Q: The target is a SnoaL-like domain-containing protein from bacteria, and the binder is an antibody Fv. Both the structures and the outcomes here are computed; nothing has been measured. Numbering runs sequentially along each chain.
Target: MNNIQAKQFIDALYTAVDNKDLNFLEGVLADNVKFRIGNYPLIDNKAAVLDANRQFFSSIHSMSHRIDKISHTSNTLWCNGSVDYVRLDGSEHSANFATQLTIEQQKIVDYLVYADLSEL
Starting Fv: VH: EVQLVESGAEVKKPGSSVKVSCMASGGIFRKDDFSWVRQAPGQGLEWMGGIKILKGTPNYAQKFQGRVTITADASTSTVYMELSSLRSEDTAVYYCARTTNEIFLPVENQLKEVWGQGTTVTVSS VL: QSALTQPASLSGSPGQSITISCSGSSSNDIKKKVISWYQQHPGKAPKLIIYDHSKRPSGVSDRLSGSKSGTTASLTISGLQAEDEADYYCSSYPGKNIKVFGGGTKLTVL

Predicted complex (target, then binder):
Amino acid sequence: MNNIQAKQFIDALYTAVDNKDLNFLEGVLADNVKFRIGNYPLIDNKAAVLDANRQFFSSIHSMSHRIDKISHTSNTLWCNGSVDYVRLDGSEHSANFATQLTIEQQKIVDYLVYADLSEL
Amino acid sequence: EVQLVESGAEVKKPGSSVKVSCMASGGIFRKDDFSWVRQAPGQGLEWMGGIKILKGTPNYAQKFQGRVTITADASTSTVYMELSSLRSEDTAVYYCARTTNEIFLPVENQLKEVWGQGTTVTVSS
Amino acid sequence: QSALTQPASLSGSPGQSITISCSGSSSNDIKKKVISWYQQHPGKAPKLIIYDHSKRPSGVSDRLSGSKSGTTASLTISGLQAEDEADYYCSSYPGKNIKVFGGGTKLTVL
């Protein structure tokens, strides 16, 4: 995977996440995906990961990610940036994040998001 | 169950200050947002300010900037609102409200908001 | 003053449906803002009845529904009953985590 392909994949992923697009996630997640966000427990199957993301998407009004940097080695992608949330009551919160993605056979097998969500 | 109990009614003279307390029980205090809202007799609701407990930094409506101070004491699960330089038009019922947002929960449990019973503050000469 | 405009009063008969409007202004354009609704009976604290435009907290009747179209939010109460007689307020966060309420609507059930 080259730098252009890595950027295109990450941009597509976060565009889909910002649109709460569960169909895109279903298409790119491996059956054995490992997902973790913040300090929440690791989830290691696709159906449970989709359900957790569905619950998260419904628990916020909106989100908008900004990607600052992207790097990759072999099949591992990293990005960092910030995200602006609007909460269900209309109040706002922003967080910094970093994400590790591991790609096998064009599917995400590791989806590890490092962010402090304690104030969200 | 989440509850809020406000301090009792106050009668104050113009130029003085009042400090209203709002004691929370149930839930996890540090995860909550608190707001202070007042209502003068026969009037609508007026948001004065709020505080996100984890952040610790309050936000105030412009009208009250410089006169209102909102603080929290996590050891007693209590939020305070102090309004200084009181005038007769500050006569109102002062409510505290506690908002809990939860992520990764079923829709019906994602947002809860509880209000105190209100504290009547009367400013008279 | 308030950046949210509501009719001062409305009335309806038992069994009717009624809609209370909440409009933004140039200083609080609610097109992209979250709108909440509150019900307040005389002598009582306000109660959150609608959040995120159209969601109901647990225990709130499904006769109350909310919507937003463009710069106007609406609260609809179907099958009016005597207990619906109350003051109703919309609210939003126009920015910087500052909250505002509309002026309120007194609903009378005749």
The first mutant combines three CDR-H3 mutations: VH N101H, I103P and V107G. How does it compare with the start?

A: Predicted affinity stays about the same, so the start remains the running best. VH N101 lies against the target's R87; H101 adds an H-bond to R87 and also touches D89. VH I103 reaches the target's Y40, F56, S59, L117 and L120, while P103 keeps only F56. G107, like V107, has only a marginal contact. The new polar contact may offset the lost nonpolar ones.

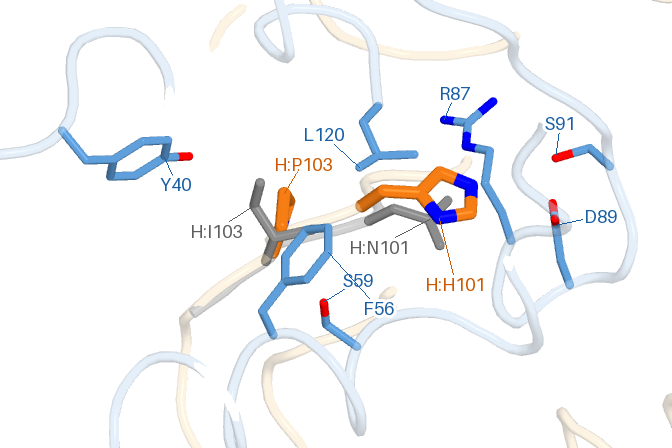
VH N101H and I103P near target Y40, F56, S59, R87, D89, S91 and L120, with the old side chains gray, the new ones orange and the target blue. Each close-up shows one of several predicted models, with close polar atoms joined by dashes; a bond that most other predictions lack is treated as absent in the text.

Q: Next, VH Q110H in CDR-H3 is combined with VL V34Y in CDR-L1 and VL D52M in CDR-L2. What happens?

A: The modelled interaction gets much weaker, and the running best is unchanged. The mutant's predicted pose is too uncertain to read new contacts from. Before, VH Q110 H-bonds to the target's S58, VL V34 sits against H61, D89 and G90, and VL D52 H-bonds to H61 while touching L88. Methionine lacks aspartate's acidic group, which may cost the H61 contact, but the three mutations can't be separated.

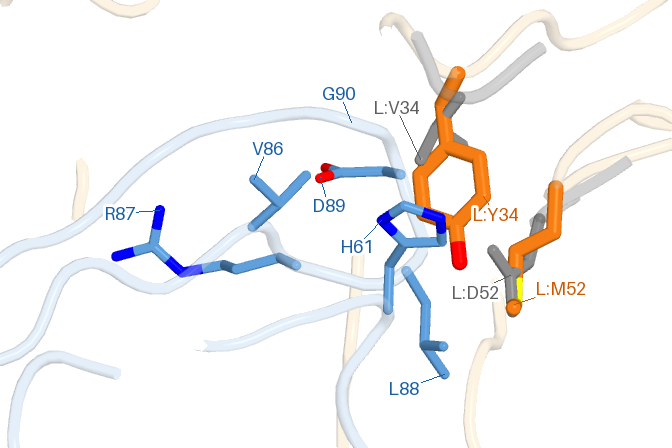
VL V34Y and D52M near target H61, V86, R87, L88, D89 and G90.

Q: What about three VL mutations, S36T in CDR-L1, D52A in CDR-L2 and Y93L in CDR-L3?

A: This mutant is predicted to impair binding, so it is not carried forward. A52 loses the H-bond to the target's H61 and keeps only slight contact with H61 and L88. L93 still lies against G90 and S91 but gives up D89, which Y93 also covers. T36 behaves like S36. Over in VH, D33 loses its salt bridge with the target's R87. Alanine has no polar side-chain group to replace aspartate's, a likely part of the loss.

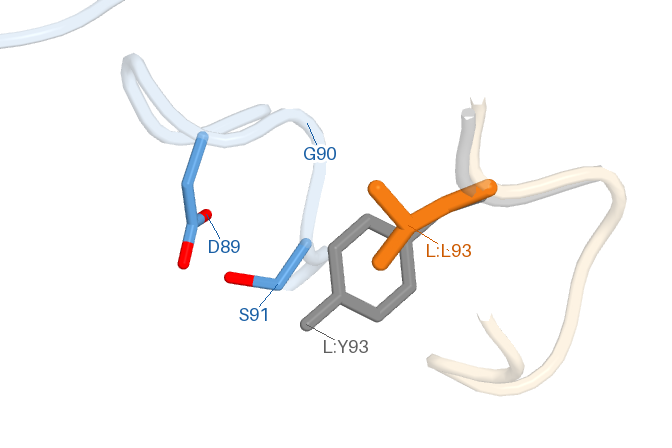
VL Y93L near target D89, G90 and S91.

Q: Now VH D33S in CDR-H1, with N101K and E102Y in CDR-H3?

A: Predicted affinity decreases, and the running best stays. VH D33 forms a salt bridge with the target's R87 but also sits near the acidic D89; S33 has no lasting contact. K101 still touches R87, as N101 does, but now sets positive charge beside positive charge, which probably hurts. Residue 102 stays marginal near S59. VH Q110 gains an H-bond to the backbone of S59, evidently not enough to compensate.

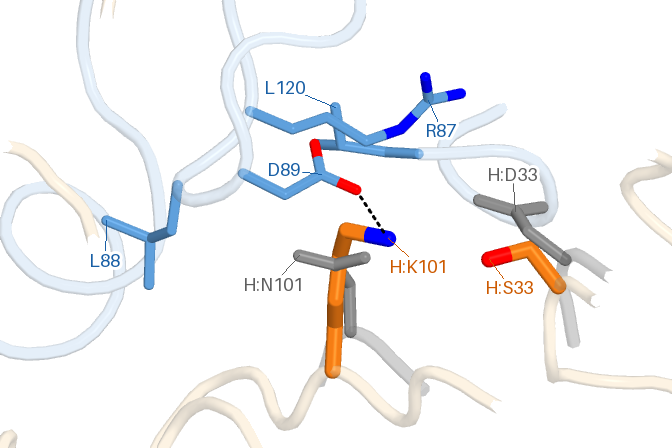
VH D33S and N101K near target R87, L88, D89 and L120.

Q: Three more VL mutations: Y51L in the framework, D52Y in CDR-L2 and N97S in CDR-L3. The result?

A: The modelled interaction becomes far weaker, and the mutant is set aside. Its pose, too, is unreliable, so only the old contacts can be described: Y51 rests on the target's L88, D52 H-bonds to H61, and N97 H-bonds to the backbone of E92. Tyrosine, like methionine and alanine before it, removes the acidic group at position 52. That fits the result without proving which mutation matters most.

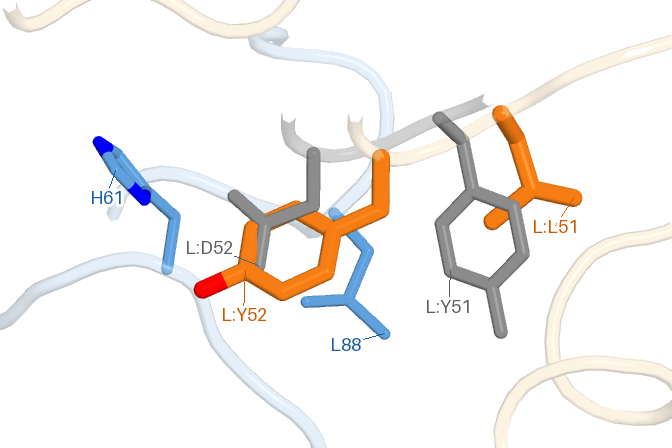
VL Y51L and D52Y near target H61 and L88.

Q: Next come VH K55F in CDR-H2, VH E102R in CDR-H3 and VL Y93R in CDR-L3. What is predicted?

A: Binding is predicted to be strongly impaired, and the running best holds. Yet the contacts look respectable. F55 lies more fully against the target's E119 than K55 does, and R93 forms a salt bridge with D89, H-bonds to its backbone and still touches G90 and S91. VH L54 loses S118, a small change. The contacts don't explain the size of the drop.

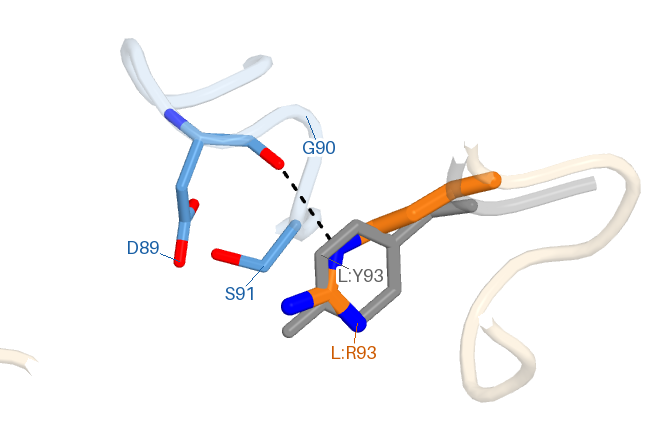
VL Y93R near target D89, G90 and S91.

Q: And VH L105V and L111I in CDR-H3, with VL Y93E?

A: Predicted affinity falls sharply; nothing is carried forward. No dependable pose emerges. In the running best, VH L105 has slight contact with the target's Q55, VH L111 covers L88 and D89, and VL Y93 covers D89, G90 and S91. Glutamate at 93 would put a negative charge near acidic D89, a plausible problem, though the VH mutations may contribute.

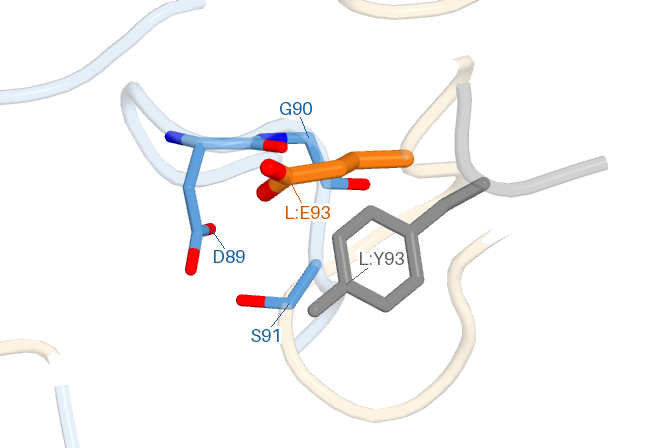
VL Y93E, laid onto the earlier design's pose, near target D89, G90 and S91.

Q: Then VH R30K in CDR-H1, L54S in CDR-H2 and L105P in CDR-H3?

A: This mutant is predicted to improve binding, and all three mutations join the running best. P105 now lies against the target's Y40, where L105 had only a slight contact with Q55. S54 keeps just a light touch on E119, and residue 30 makes no lasting contact either way. Some contacts disappear, including the D33 salt bridge with R87. Proline's nonpolar surface beside aromatic Y40 may help, but the contacts don't fully account for the gain.

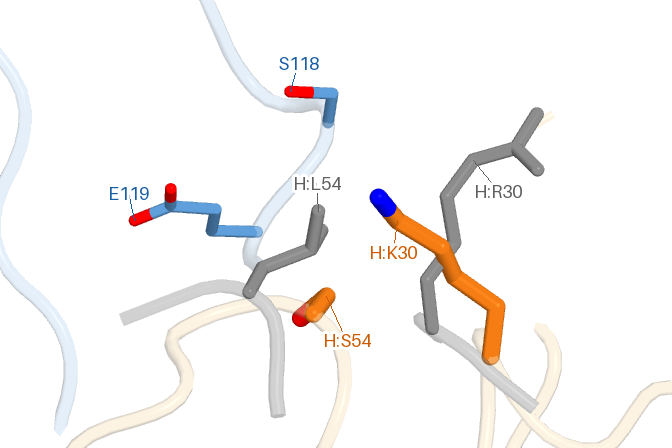
VH R30K and L54S near target S118 and E119.

Q: On that background, VH D33S in CDR-H1, VH F104Y in CDR-H3 and VL K31G in CDR-L1?

A: The modelled interaction gets stronger again, and these three mutations are carried forward too. With its salt bridge already gone, VH D33 was left near the target's like-charged D89; S33 removes that clash of charges, a likely benefit. Y104 keeps Y40 but gives up I37, F56 and L117. VH K52 gains an H-bond to the backbone of L120, and S54 settles against E119. VL residue 31 touches nothing before or after.

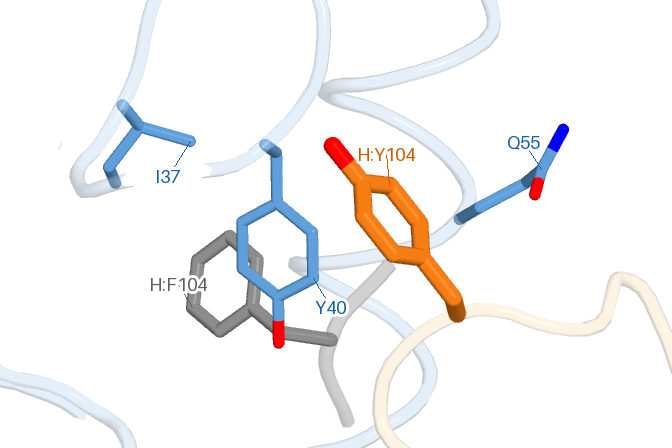
VH F104Y, with the old binder laid onto the new pose, near target I37, Y40 and Q55.

Q: What if VH Y104F is tried with P106G and Q110K, all in CDR-H3?

A: Predicted affinity is essentially unchanged, so the running best stays. F104 reaches the target's I37, A52 and F56, and its backbone H-bonds to Y40. P106 lies against Q55, whereas G106 meets it through a backbone H-bond. K110 loses Q110's contacts with S59 and L88, though neighbouring N109 picks up S59. Gains and losses may roughly cancel.

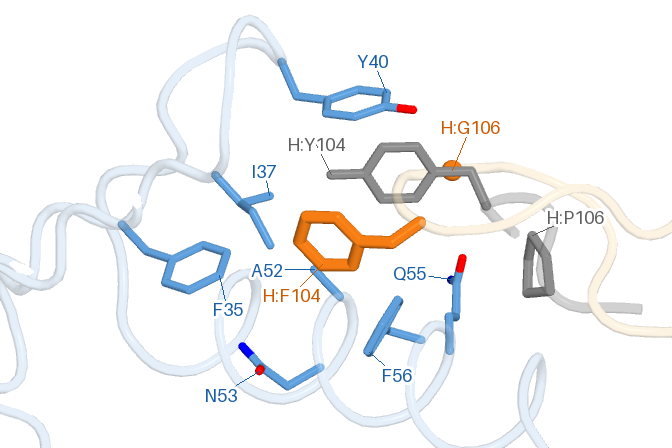
VH Y104F and P106G near target F35, I37, Y40, A52, N53, Q55 and F56.

Q: And VL S36V in CDR-L1, Y51F in the framework and Y93H in CDR-L3?

A: This mutant is predicted to impair binding and is dropped. V36 sits more firmly against the target's D89, F51 keeps L88, and H93 keeps D89, G90 and S91 while adding an H-bond to the backbone of D89. Nothing in these contacts explains the loss.

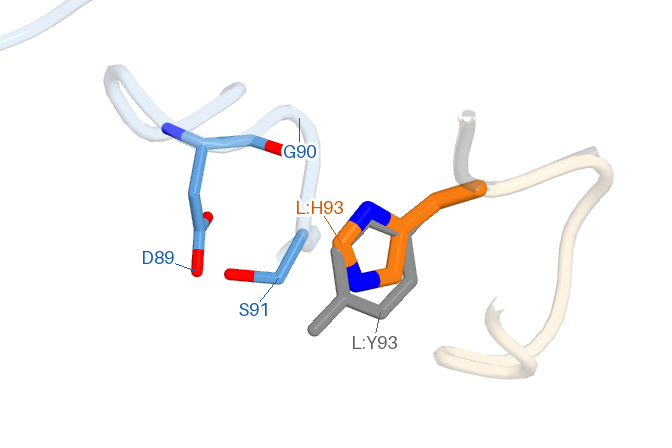
VL Y93H near target D89, G90 and S91.

Q: Next, VH E102D and I103L in CDR-H3 with VL V34L in CDR-L1?

A: The modelled interaction weakens greatly, leaving the running best in place. VH I103 lies against the target's F56, S59 and L120; L103 retains only slight contact with Q55 and S59. L34 swaps D89 for V86 while keeping H61 and G90, and D102 loses E102's marginal contact. Losing nonpolar contact with F56, which P103 kept earlier, may matter here.

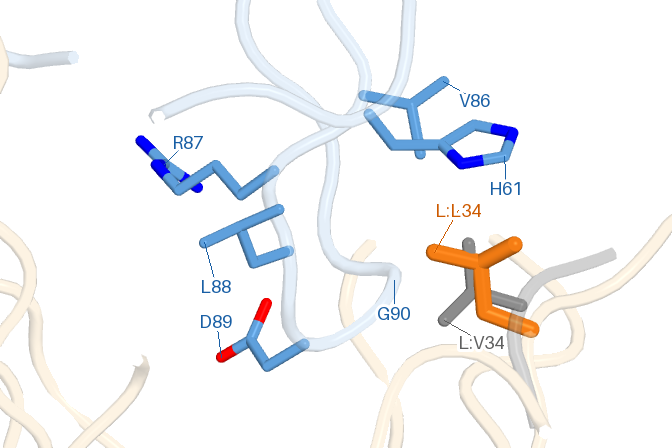
VL V34L near target H61, V86, R87, L88, D89 and G90.

Q: How about VH K52R in CDR-H2 with N101D and P106E in CDR-H3?

A: Predicted affinity decreases, and the mutant is not kept. R52 loses K52's H-bond to the backbone of the target's L120 and remains near like-charged R87. N101 H-bonds to the backbone of S59 and touches L88; D101 does neither and sits near acidic D89, a probable source of repulsion. E106 gives up P106's contact with Q55.

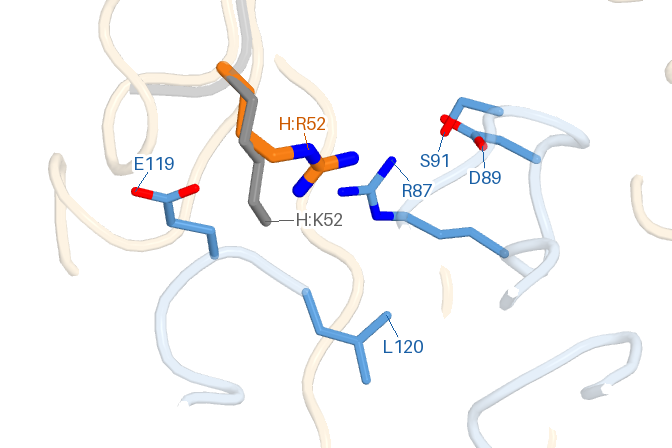
VH K52R near target R87, D89, S91, E119 and L120.

Q: Finally, VH Y104V and P106I with VL Y93V?

A: Binding is predicted to be much impaired, so the running best stands. V104 has only slight contact with the target's Y40 and Q55, where Y104 rests on Y40. V93 keeps G90 but loses D89 and S91. I106 meets Q55 through a backbone H-bond instead of its side chain. Valine has no aromatic ring, a plausible handicap at both 93 and 104.

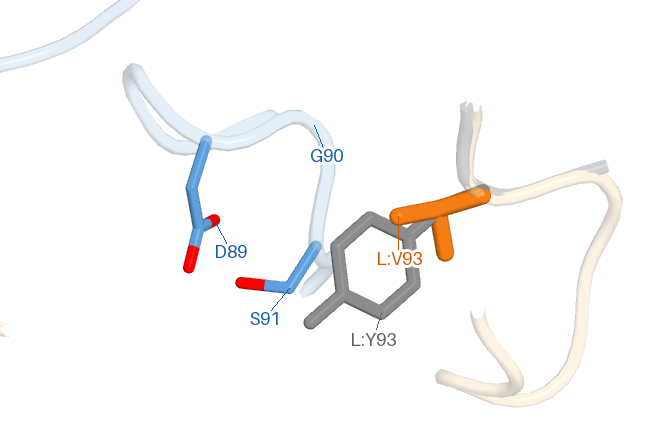
VL Y93V near target D89, G90 and S91.

Q: Which design is best overall, and what does this target want?

A: The best is the mutant with VH R30K, D33S, L54S, F104Y and L105P plus VL K31G, predicted to bind far more strongly than the start.
Final Fv: VH: EVQLVESGAEVKKPGSSVKVSCMASGGIFKKDSFSWVRQAPGQGLEWMGGIKISKGTPNYAQKFQGRVTITADASTSTVYMELSSLRSEDTAVYYCARTTNEIYPPVENQLKEVWGQGTTVTVSS VL: QSALTQPASLSGSPGQSITISCSGSSSNDIGKKVISWYQQHPGKAPKLIIYDHSKRPSGVSDRLSGSKSGTTASLTISGLQAEDEADYYCSSYPGKNIKVFGGGTKLTVL

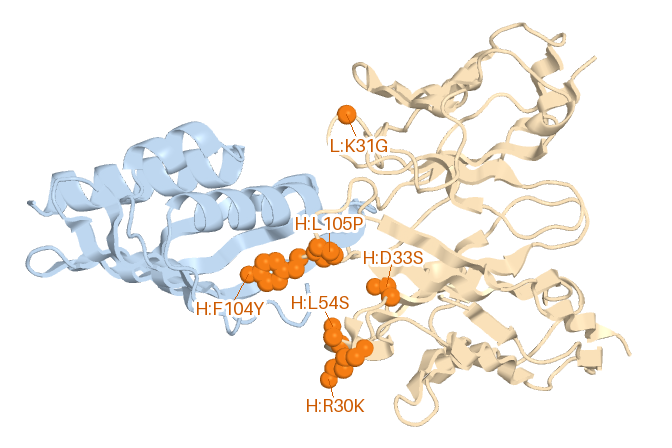
The whole final complex, with the target pale blue, the binder pale orange and side chains that differ from the start as orange spheres.

The predictions favor keeping the VL anchors: Y93 over the target's D89, G90 and S91; acidic D52 for H61; compact, nonpolar V34; Y51 on L88; and N97 for the backbone of E92. Every mutant changing one of these scores worse, though always in combination.

In VH, they favor an aromatic residue at 104 near Y40, a nonpolar one at 103 that reaches F56, and K52 for the backbone of L120. Position 101 looks best neutral: K faces R87 and D faces D89, and both mutants lose. S33, S54 and P105 belong to the best design, but their separate effects are unknown; S33 also appears in a weaker mutant, alongside K101. Above all, avoid adding negative charge near D89 or positive charge near R87. Even a well-placed opposite charge is no guarantee, as VL Y93R shows.